# Reading substitutions in a minibinder against a Trm112p-like protein

The target is a Trm112p-like protein from the Bacteroidota/Chlorobiota group: MQSRLLEKMCCPFDKGDLNISIFKQEENEIIEGLLTCSDCQRYFPIIYGIPIMTPDEYRQKSLEAPVMKKWGLELPAGYQSFRLDGPTTARALEMGDNG

The starting design is an 80-residue minibinder: QNYPKFPYLETERIGGKEYLVSAIKTNGIINFAAYEFENDRFVFDAVIILPLKSYTKKLFMRLVRQFKRSLKEKKYELKV

Backbone model:
């Protein structure tokens, strides 16, 4: 994903602003990252440079979970939400900044 | 698991509207998604999940073109 697209991205649920944690970048291209909505705390991973921002019923946790685990974001078994609340959000943002 | 080497992410004008069009292949599945540009932001419009175990670059790009046609025609069918 070209970093210039970030300004045109918003939460697909509430049109809220997105925060970004970058885990892998090549020049001006974000290869792996995590977008989070400041209003609803929903998360949208960037995988192979592609932001995954489809509605919940079209999300594929089997695709996302291995990559998020690589970033240090292992969600509990049976976790049904696509939100990052409290301590999980803080750890994800800290690891991305230090990565 | 091997991720695809040819992810697609482009902004495009389709049927007089601006879209962000994405396609990503994971093992056994292609995820096609589109986001319509509204009020200076891209908002979700459509998604197709297509089972496909193997592909060529030519087939992948043909499916991307079919997906773009689907956005214009509002008829969401992809033929492998």
């Amino acid at each position: 994903m070209q970093s210039r697209l970030l300004e045109k991205m918003c939460c697909p649920f509430d049109k809220g602003d997105l925060n970004i944690s970058i885990f892998k970048q090549e020049e001006n291209e974000i290869i792996e990252g995590l977008l989070t909505c400041s209003d609803c705390q929903r998360y949208f991973p960037i995988i192979y440079g592609i932001p995954i921002m489809t509605p919940d019923e079209y999300r594929q946790k089997s695709l996302e979970a291995p990559v998020m685990k690589k970033w240090g974001l292992e969600l509990p078994a049976g976790y049904q939400s696509f939100r990052l609340d409290g301590p999980t959000t803080a750890r994800a943002l800290e690891m991305g900044d230090n990565g | 698991q091997n991720y695809p080497k040819f992810p697609y992410l482009e902004t495009e004008r389709i049927g007089g509207k601006e879209y962000l069009v994405s396609a990503i292949k994971t093992n056994g599945i292609i995820n096609f998604a589109a986001y319509e540009f509204e009020n200076d932001r891209f908002v979700f419009d459509a998604v197709i999940i297509l089972p496909l175990k193997s592909y060529t670059k030519k087939l992948f790009m043909r499916l991307v073109r079919q997906f773009k046609r689907s956005l214009k025609e509002k008829k969401y069918e992809l033929k492998v």

Much of the site lies in target loops. One stretch, I47 to P55, is largely hydrophobic and is followed by Y58, Q60 and L63. Another region combines M9 and C10 with the charged K8 and D17. The binder meets both mainly through four strands.

All structures and binding effects described here are computed, not measured. Each mutant is made from the baseline, the best design so far, and compared with it.

## Y3F and F44V

The Y3F/F44V mutant is dropped, as it is predicted to bind far worse. In the baseline, binder Y3 rests against target Y48, and binder F44 covers target T54 and P55. The mutant cannot be placed reliably, so its contacts are unknown. Valine may be too small to replace the ring, but neither substitution is isolated here.

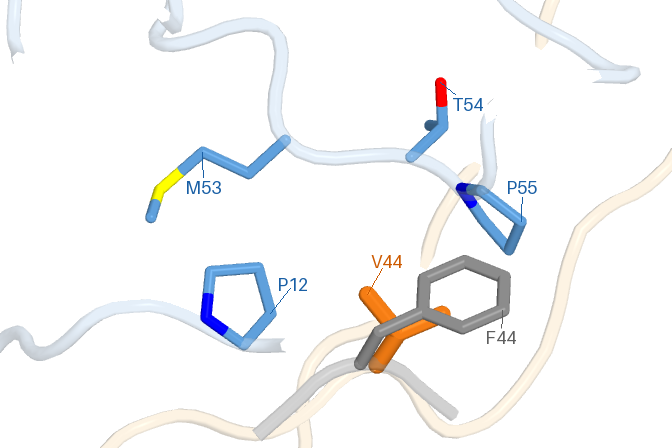
F44V with target P12, M53, T54 and P55, showing the old side chain in gray, the new in orange and target residues in blue. Here and below, any dashes link polar atoms that lie close in one sampled model; the text counts only contacts that most of the models share.

## L20K and R41K

With L20K and R41K, predicted binding deteriorates sharply. Binder L20 originally contacts target M9, while binder R41 lies along target K8 and C10, hydrogen-bonds to the M9 backbone and forms a salt bridge with D17. No dependable complex emerges for the mutant. A charge beside methionine could be costly, as could losing arginine's branched hydrogen-bonding group.

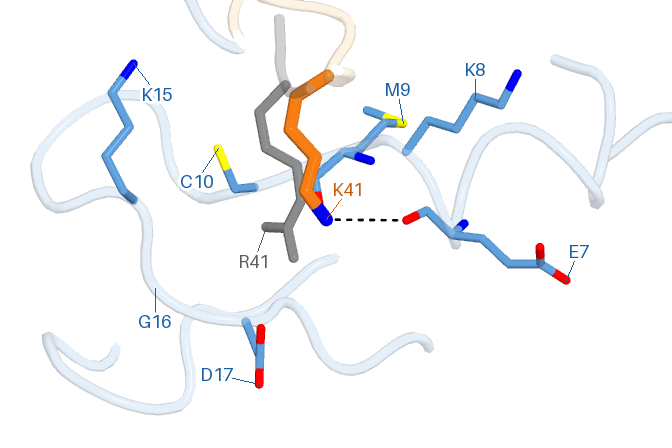
R41K with target K8, M9, C10 and D17.

## N31E and E36K

N31E and E36K bring no real change in predicted binding. Binder N31 only grazes target Y58 and Q60, whereas E31 hydrogen-bonds to Q60. Binder position 36 has no lasting contact either way, and binder L9 loses target I50. A new hydrogen bond need not mean a net gain, and the baseline stays.

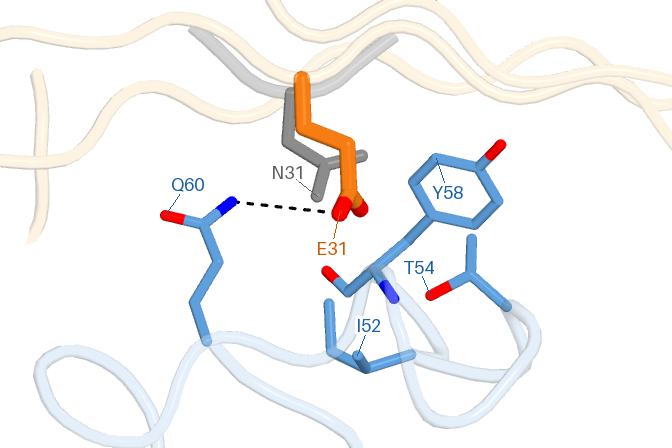
N31E with target I52, T54, Y58 and Q60.

## L9I

Once L9I is made, the binder is expected to grip about as tightly as the baseline, which is retained. Both isomers contact target M1, I50 and P51, and binder T11 picks up target L5. This hydrophobic patch seems to accept either branching pattern.

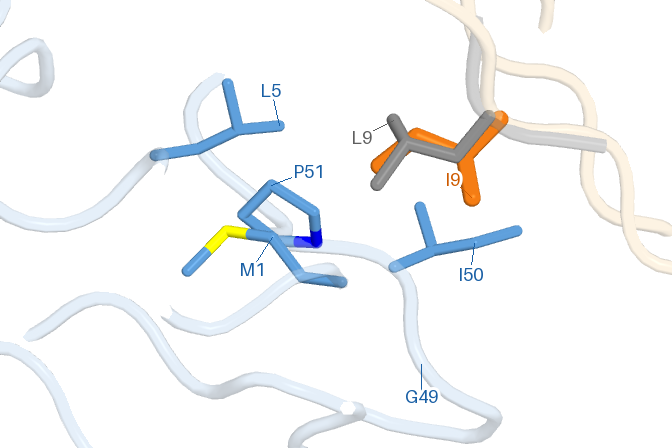
L9I with target M1, L5, I50 and P51.

## Y3W

The Y3W mutant shows neither gain nor loss in predicted binding and is set aside. Tryptophan keeps the contact with target Y48, reaches I47 and L63, and hydrogen-bonds to the L63 backbone. Binder N27 also meets target L63. Losses elsewhere may offset this: binder Y35 gives up its hydrogen bond to target M53, and binder V47 leaves target T54.

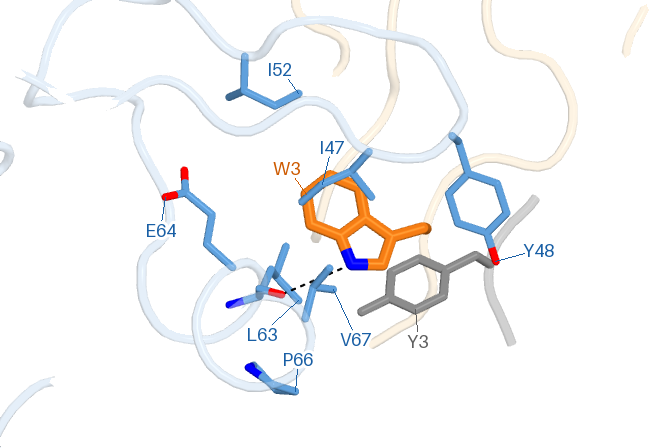
Y3W with target I47, Y48 and L63.

## N39V and D40E

With N39V and D40E, predicted binding holds steady, so the baseline stands. Neither residue at binder position 39 engages the target consistently. Binder D40 skims target K8, and the longer glutamate, with the same charge, merely skims E7 and K8.

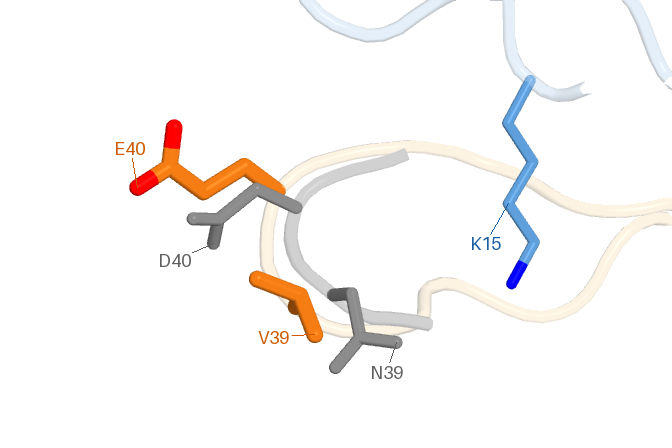
D40E and N39V with target K15.

## I24L and Y35R

I24L and Y35R give a far worse predicted binder. Binder position 24 keeps target I50 but loses Y48. Binder R35 still lies against target M53, without tyrosine's hydrogen bond to its backbone. Placing a charge beside this hydrophobic stretch is a plausible cost, though the pair does not separate the two effects.

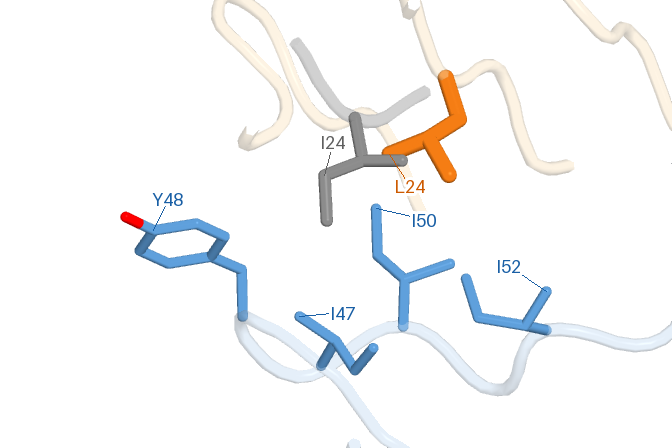
I24L with target I47, Y48, I50 and I52.

## A23Y and D40M

Once A23Y and D40M are made, the binder is expected to grip far more loosely. Binder A23 and D40 make only glancing contact with target I50 and K8, respectively, and the mutant has no trustworthy placement. The contacts do not explain the loss, although tyrosine may not fit where alanine does.

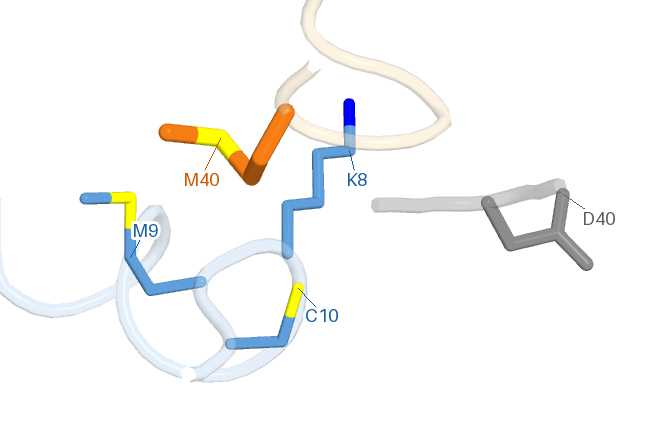
D40M, with the mutant laid onto the earlier design's pose, beside target K8, M9 and C10.

## Y35N and E38D

The Y35N/E38D mutant is discarded for weaker predicted binding. Binder N35 preserves the hydrogen bond to the target M53 backbone but loses the ring's packing against that residue. Binder position 38 stays out of steady contact.

Nearby, binder L20 shifts from target M9 to L5, binder F42 gains target P12 and M53, and binder R41 stops lying along target K8 and C10. The hydrogen bond alone seems a poor replacement for tyrosine's bulk, though E38D could contribute.

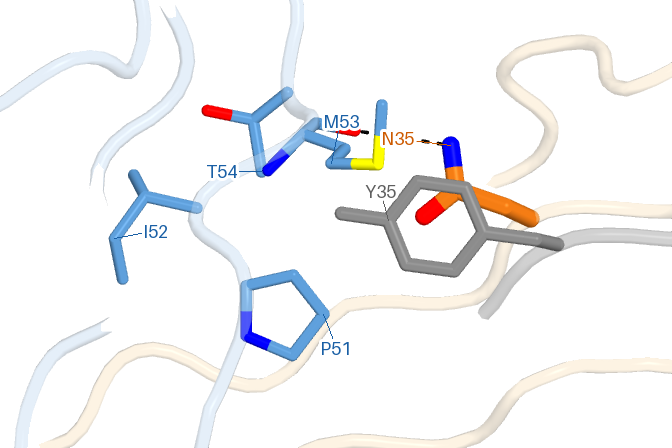
Y35N with target P51, I52, M53 and T54.

## T26L

With T26L, predicted binding improves, and this mutant becomes the baseline. Both side chains contact target L63, and binder V43 gains a contact with target K15. Leucine branches farther from the backbone than threonine and may fit better here, but the contacts do not establish the cause.

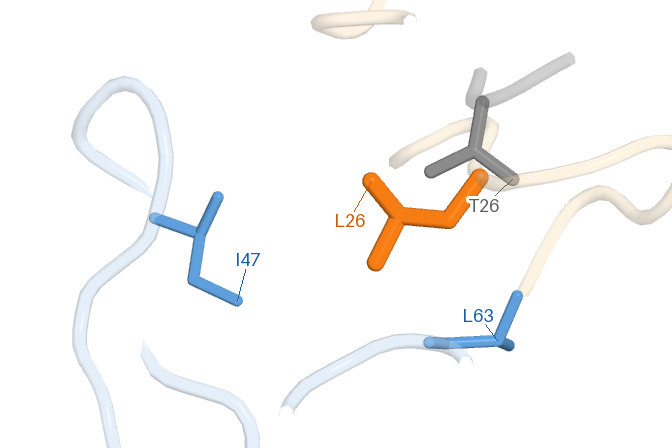
T26L with target I47 and L63.

## I24N

I24N makes a worse predicted binder. In the new baseline, binder I24 meets target I47 and I50, while asparagine retains only I50. A polar amide is probably a poor partner for these isoleucines, whose side chains cannot replace its hydrogen bonds to water.

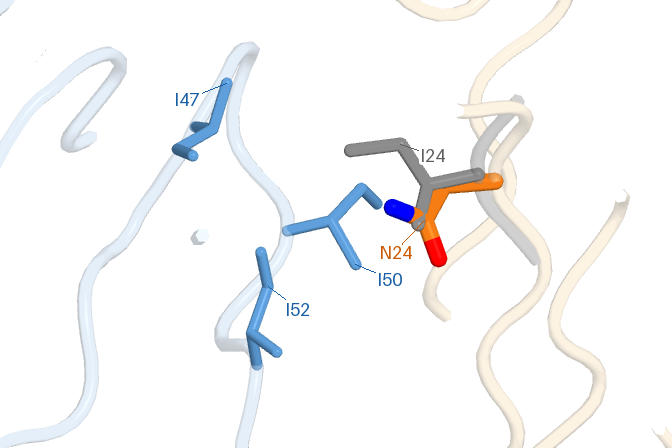
I24N with target I47, I50 and I52.

## L20M

After L20M, the modelled grip is about as tight as before, and leucine stays. Binder L20 sits against target M9, whereas methionine only brushes M9 and P51. Binder V43 also loses target K15. Close packing here appears dispensable, at least with another nonpolar residue.

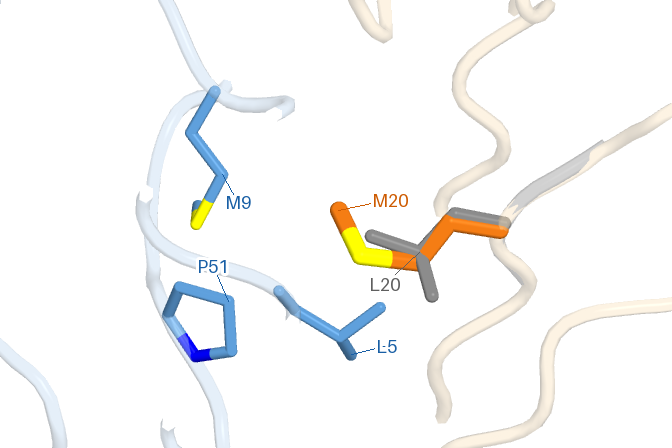
L20M with target L5, M9 and P51.

## F42N

The F42N mutant is predicted to bind worse and is dropped. Binder F42 contacts target K8 and M9 and shares a backbone-to-backbone hydrogen bond with K8. Asparagine exchanges these for contact with target C10 and a hydrogen bond to its backbone.

Binder L20 moves from target M9 to L5, binder V43 loses target K15, and binder Y35 gains a hydrogen bond to the target T54 backbone. The ring may help hold its strand in position beside K8.

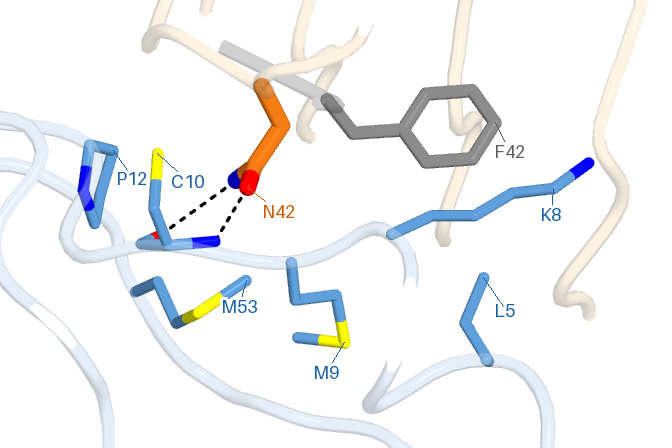
F42N with target K8, M9 and C10.

## Y35L and F42Y

With Y35L and F42Y, computed binding is essentially unchanged, and neither is kept. Binder L35 contacts target M53 as tyrosine does. Binder Y42 retains the packing and backbone hydrogen bond with target K8, though it loses M9. This suggests that position 35 can manage with nonpolar bulk that is not aromatic.

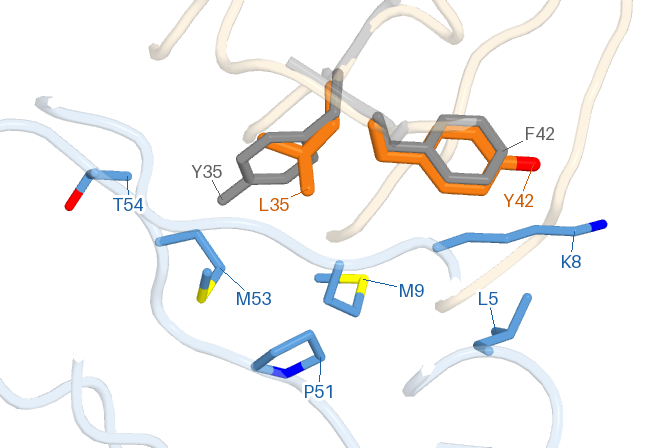
F42Y and Y35L with target K8, M9 and M53.

## L26D

L26D makes no appreciable difference to predicted binding, so L26 remains. Aspartate still contacts target L63 and adds a hydrogen bond to target S62. Hydrophobicity therefore seems unnecessary here. The new bond may compensate for lost nonpolar surface, or the similar branching of leucine and aspartate may be what matters.

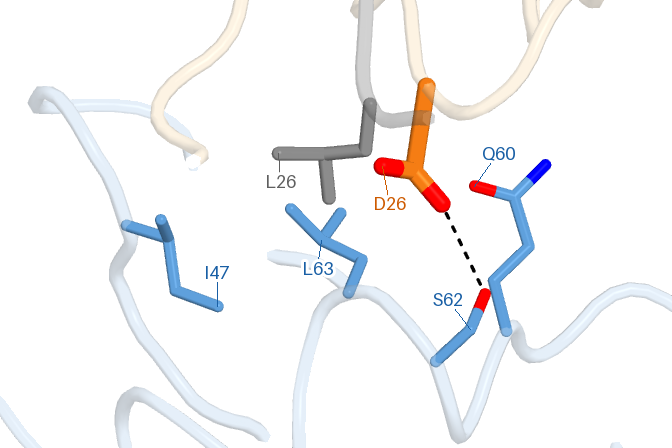
L26D with target I47, Q60, S62 and L63.

## P7N and I24L

Once P7N and I24L are made, the binder is expected to grip more tightly, and both join the baseline. Binder N7 keeps proline's contact with target I50 and adds a hydrogen bond to the Y48 backbone. Binder L24 retains target I47 and I50 while reaching Y48 and L63.

Either substitution could supply the gain. I24L also appears in the much poorer Y35R mutant, a reminder that a pair's result does not settle the value of each member.

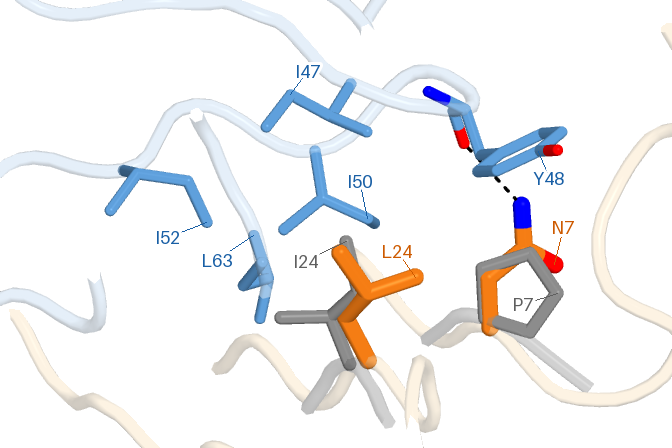
I24L and P7N with target I47, Y48, I50 and L63.

## F42W and I49M

The F42W/I49M mutant is rejected, with weaker predicted binding. Binder W42 keeps phenylalanine's packing and backbone hydrogen bond with target K8, while binder position 49 switches from target Q60 to Y58.

Binder L9, L24 and L26 gain target I50, I52 and I47, respectively, but binder L20, L24 and I29 lose target M9, L63 and Q60. Either the larger ring or the methionine may nudge the interface into a poorer fit.

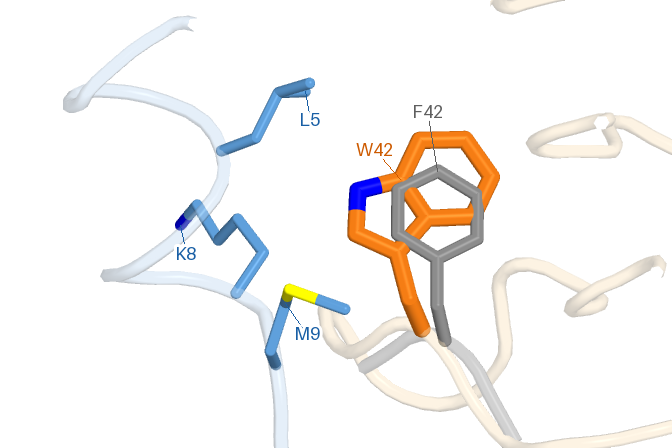
F42W with target L5, K8 and M9.

## Y3F

With Y3F alone, predicted binding stays level, and the baseline is retained. Binder Y3 here contacts target Y48 and hydrogen-bonds to target K24, while phenylalanine makes no persistent contact. These interactions seem expendable. That points to F44V as the likelier cause of the earlier Y3F/F44V loss, although the baseline has since changed.

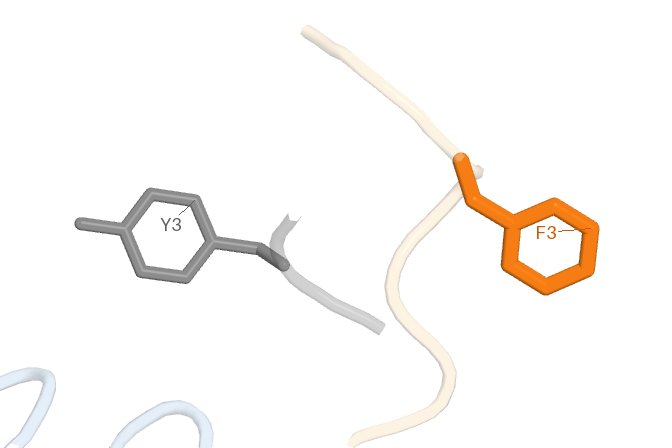
Y3F, with the old binder laid onto the new pose and no target residue close enough to draw.

## K25A and P51F

K25A and P51F give a better predicted binder, and both are carried forward. Binder position 25 has no stable target contact before or after. Binder F51 rests against target Q60, which proline does not engage, and binder D40 gains a salt bridge with target K8. The new contacts may help, as may removing proline from a strand, but K25A could share the credit.

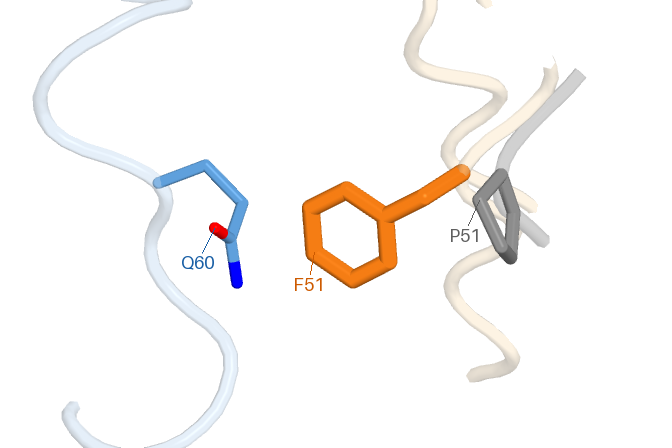
P51F with target Q60.

## The resulting design

The best design overall carries P7N, I24L, K25A, T26L and P51F: QNYPKFNYLETERIGGKEYLVSALALNGIINFAAYEFENDRFVFDAVIILFLKSYTKKLFMRLVRQFKRSLKEKKYELKV

It is predicted to bind far better than the start, and its interface is modelled with confidence.

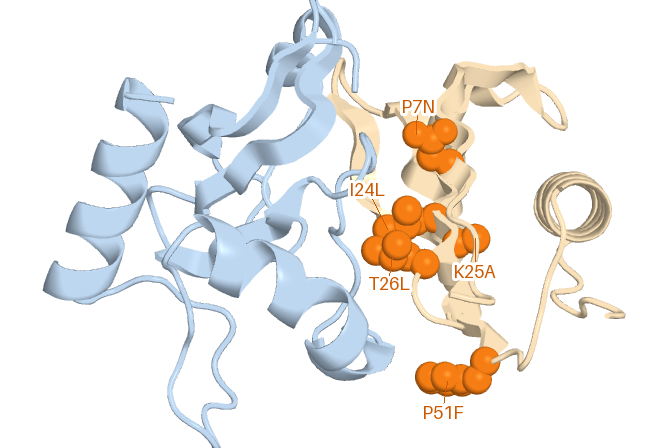
The whole final complex, with the target pale blue, the binder pale orange and side chains that differ from the start as orange spheres.

## What this target wants from a binder

Around target I47, Y48 and I50, the predictions favor an aliphatic residue at binder position 24, with leucine doing best alongside a hydrogen-bonding asparagine at 7. Beside target L63, binder position 26 does well with leucine or aspartate in place of threonine. Target Q60 is met by binder I29, I49 and F51, the last favored together with A25.

Along target M53 to P55, the predictions favor nonpolar bulk: tyrosine or leucine at binder position 35, and probably phenylalanine at 44. Near target K8, M9 and D17, they favor phenylalanine or tyrosine at binder position 42, leucine or methionine at 20, and keeping R41. Binder positions 3 and 9 tolerate the similar side chains tried.

The clearest things to avoid are asparagine at binder positions 24 and 42. With less certainty, because the evidence comes from pairs, the predictions also disfavor positive charge at 20 or 35, smaller side chains at 35 or 44, and extra bulk at 23 or 42.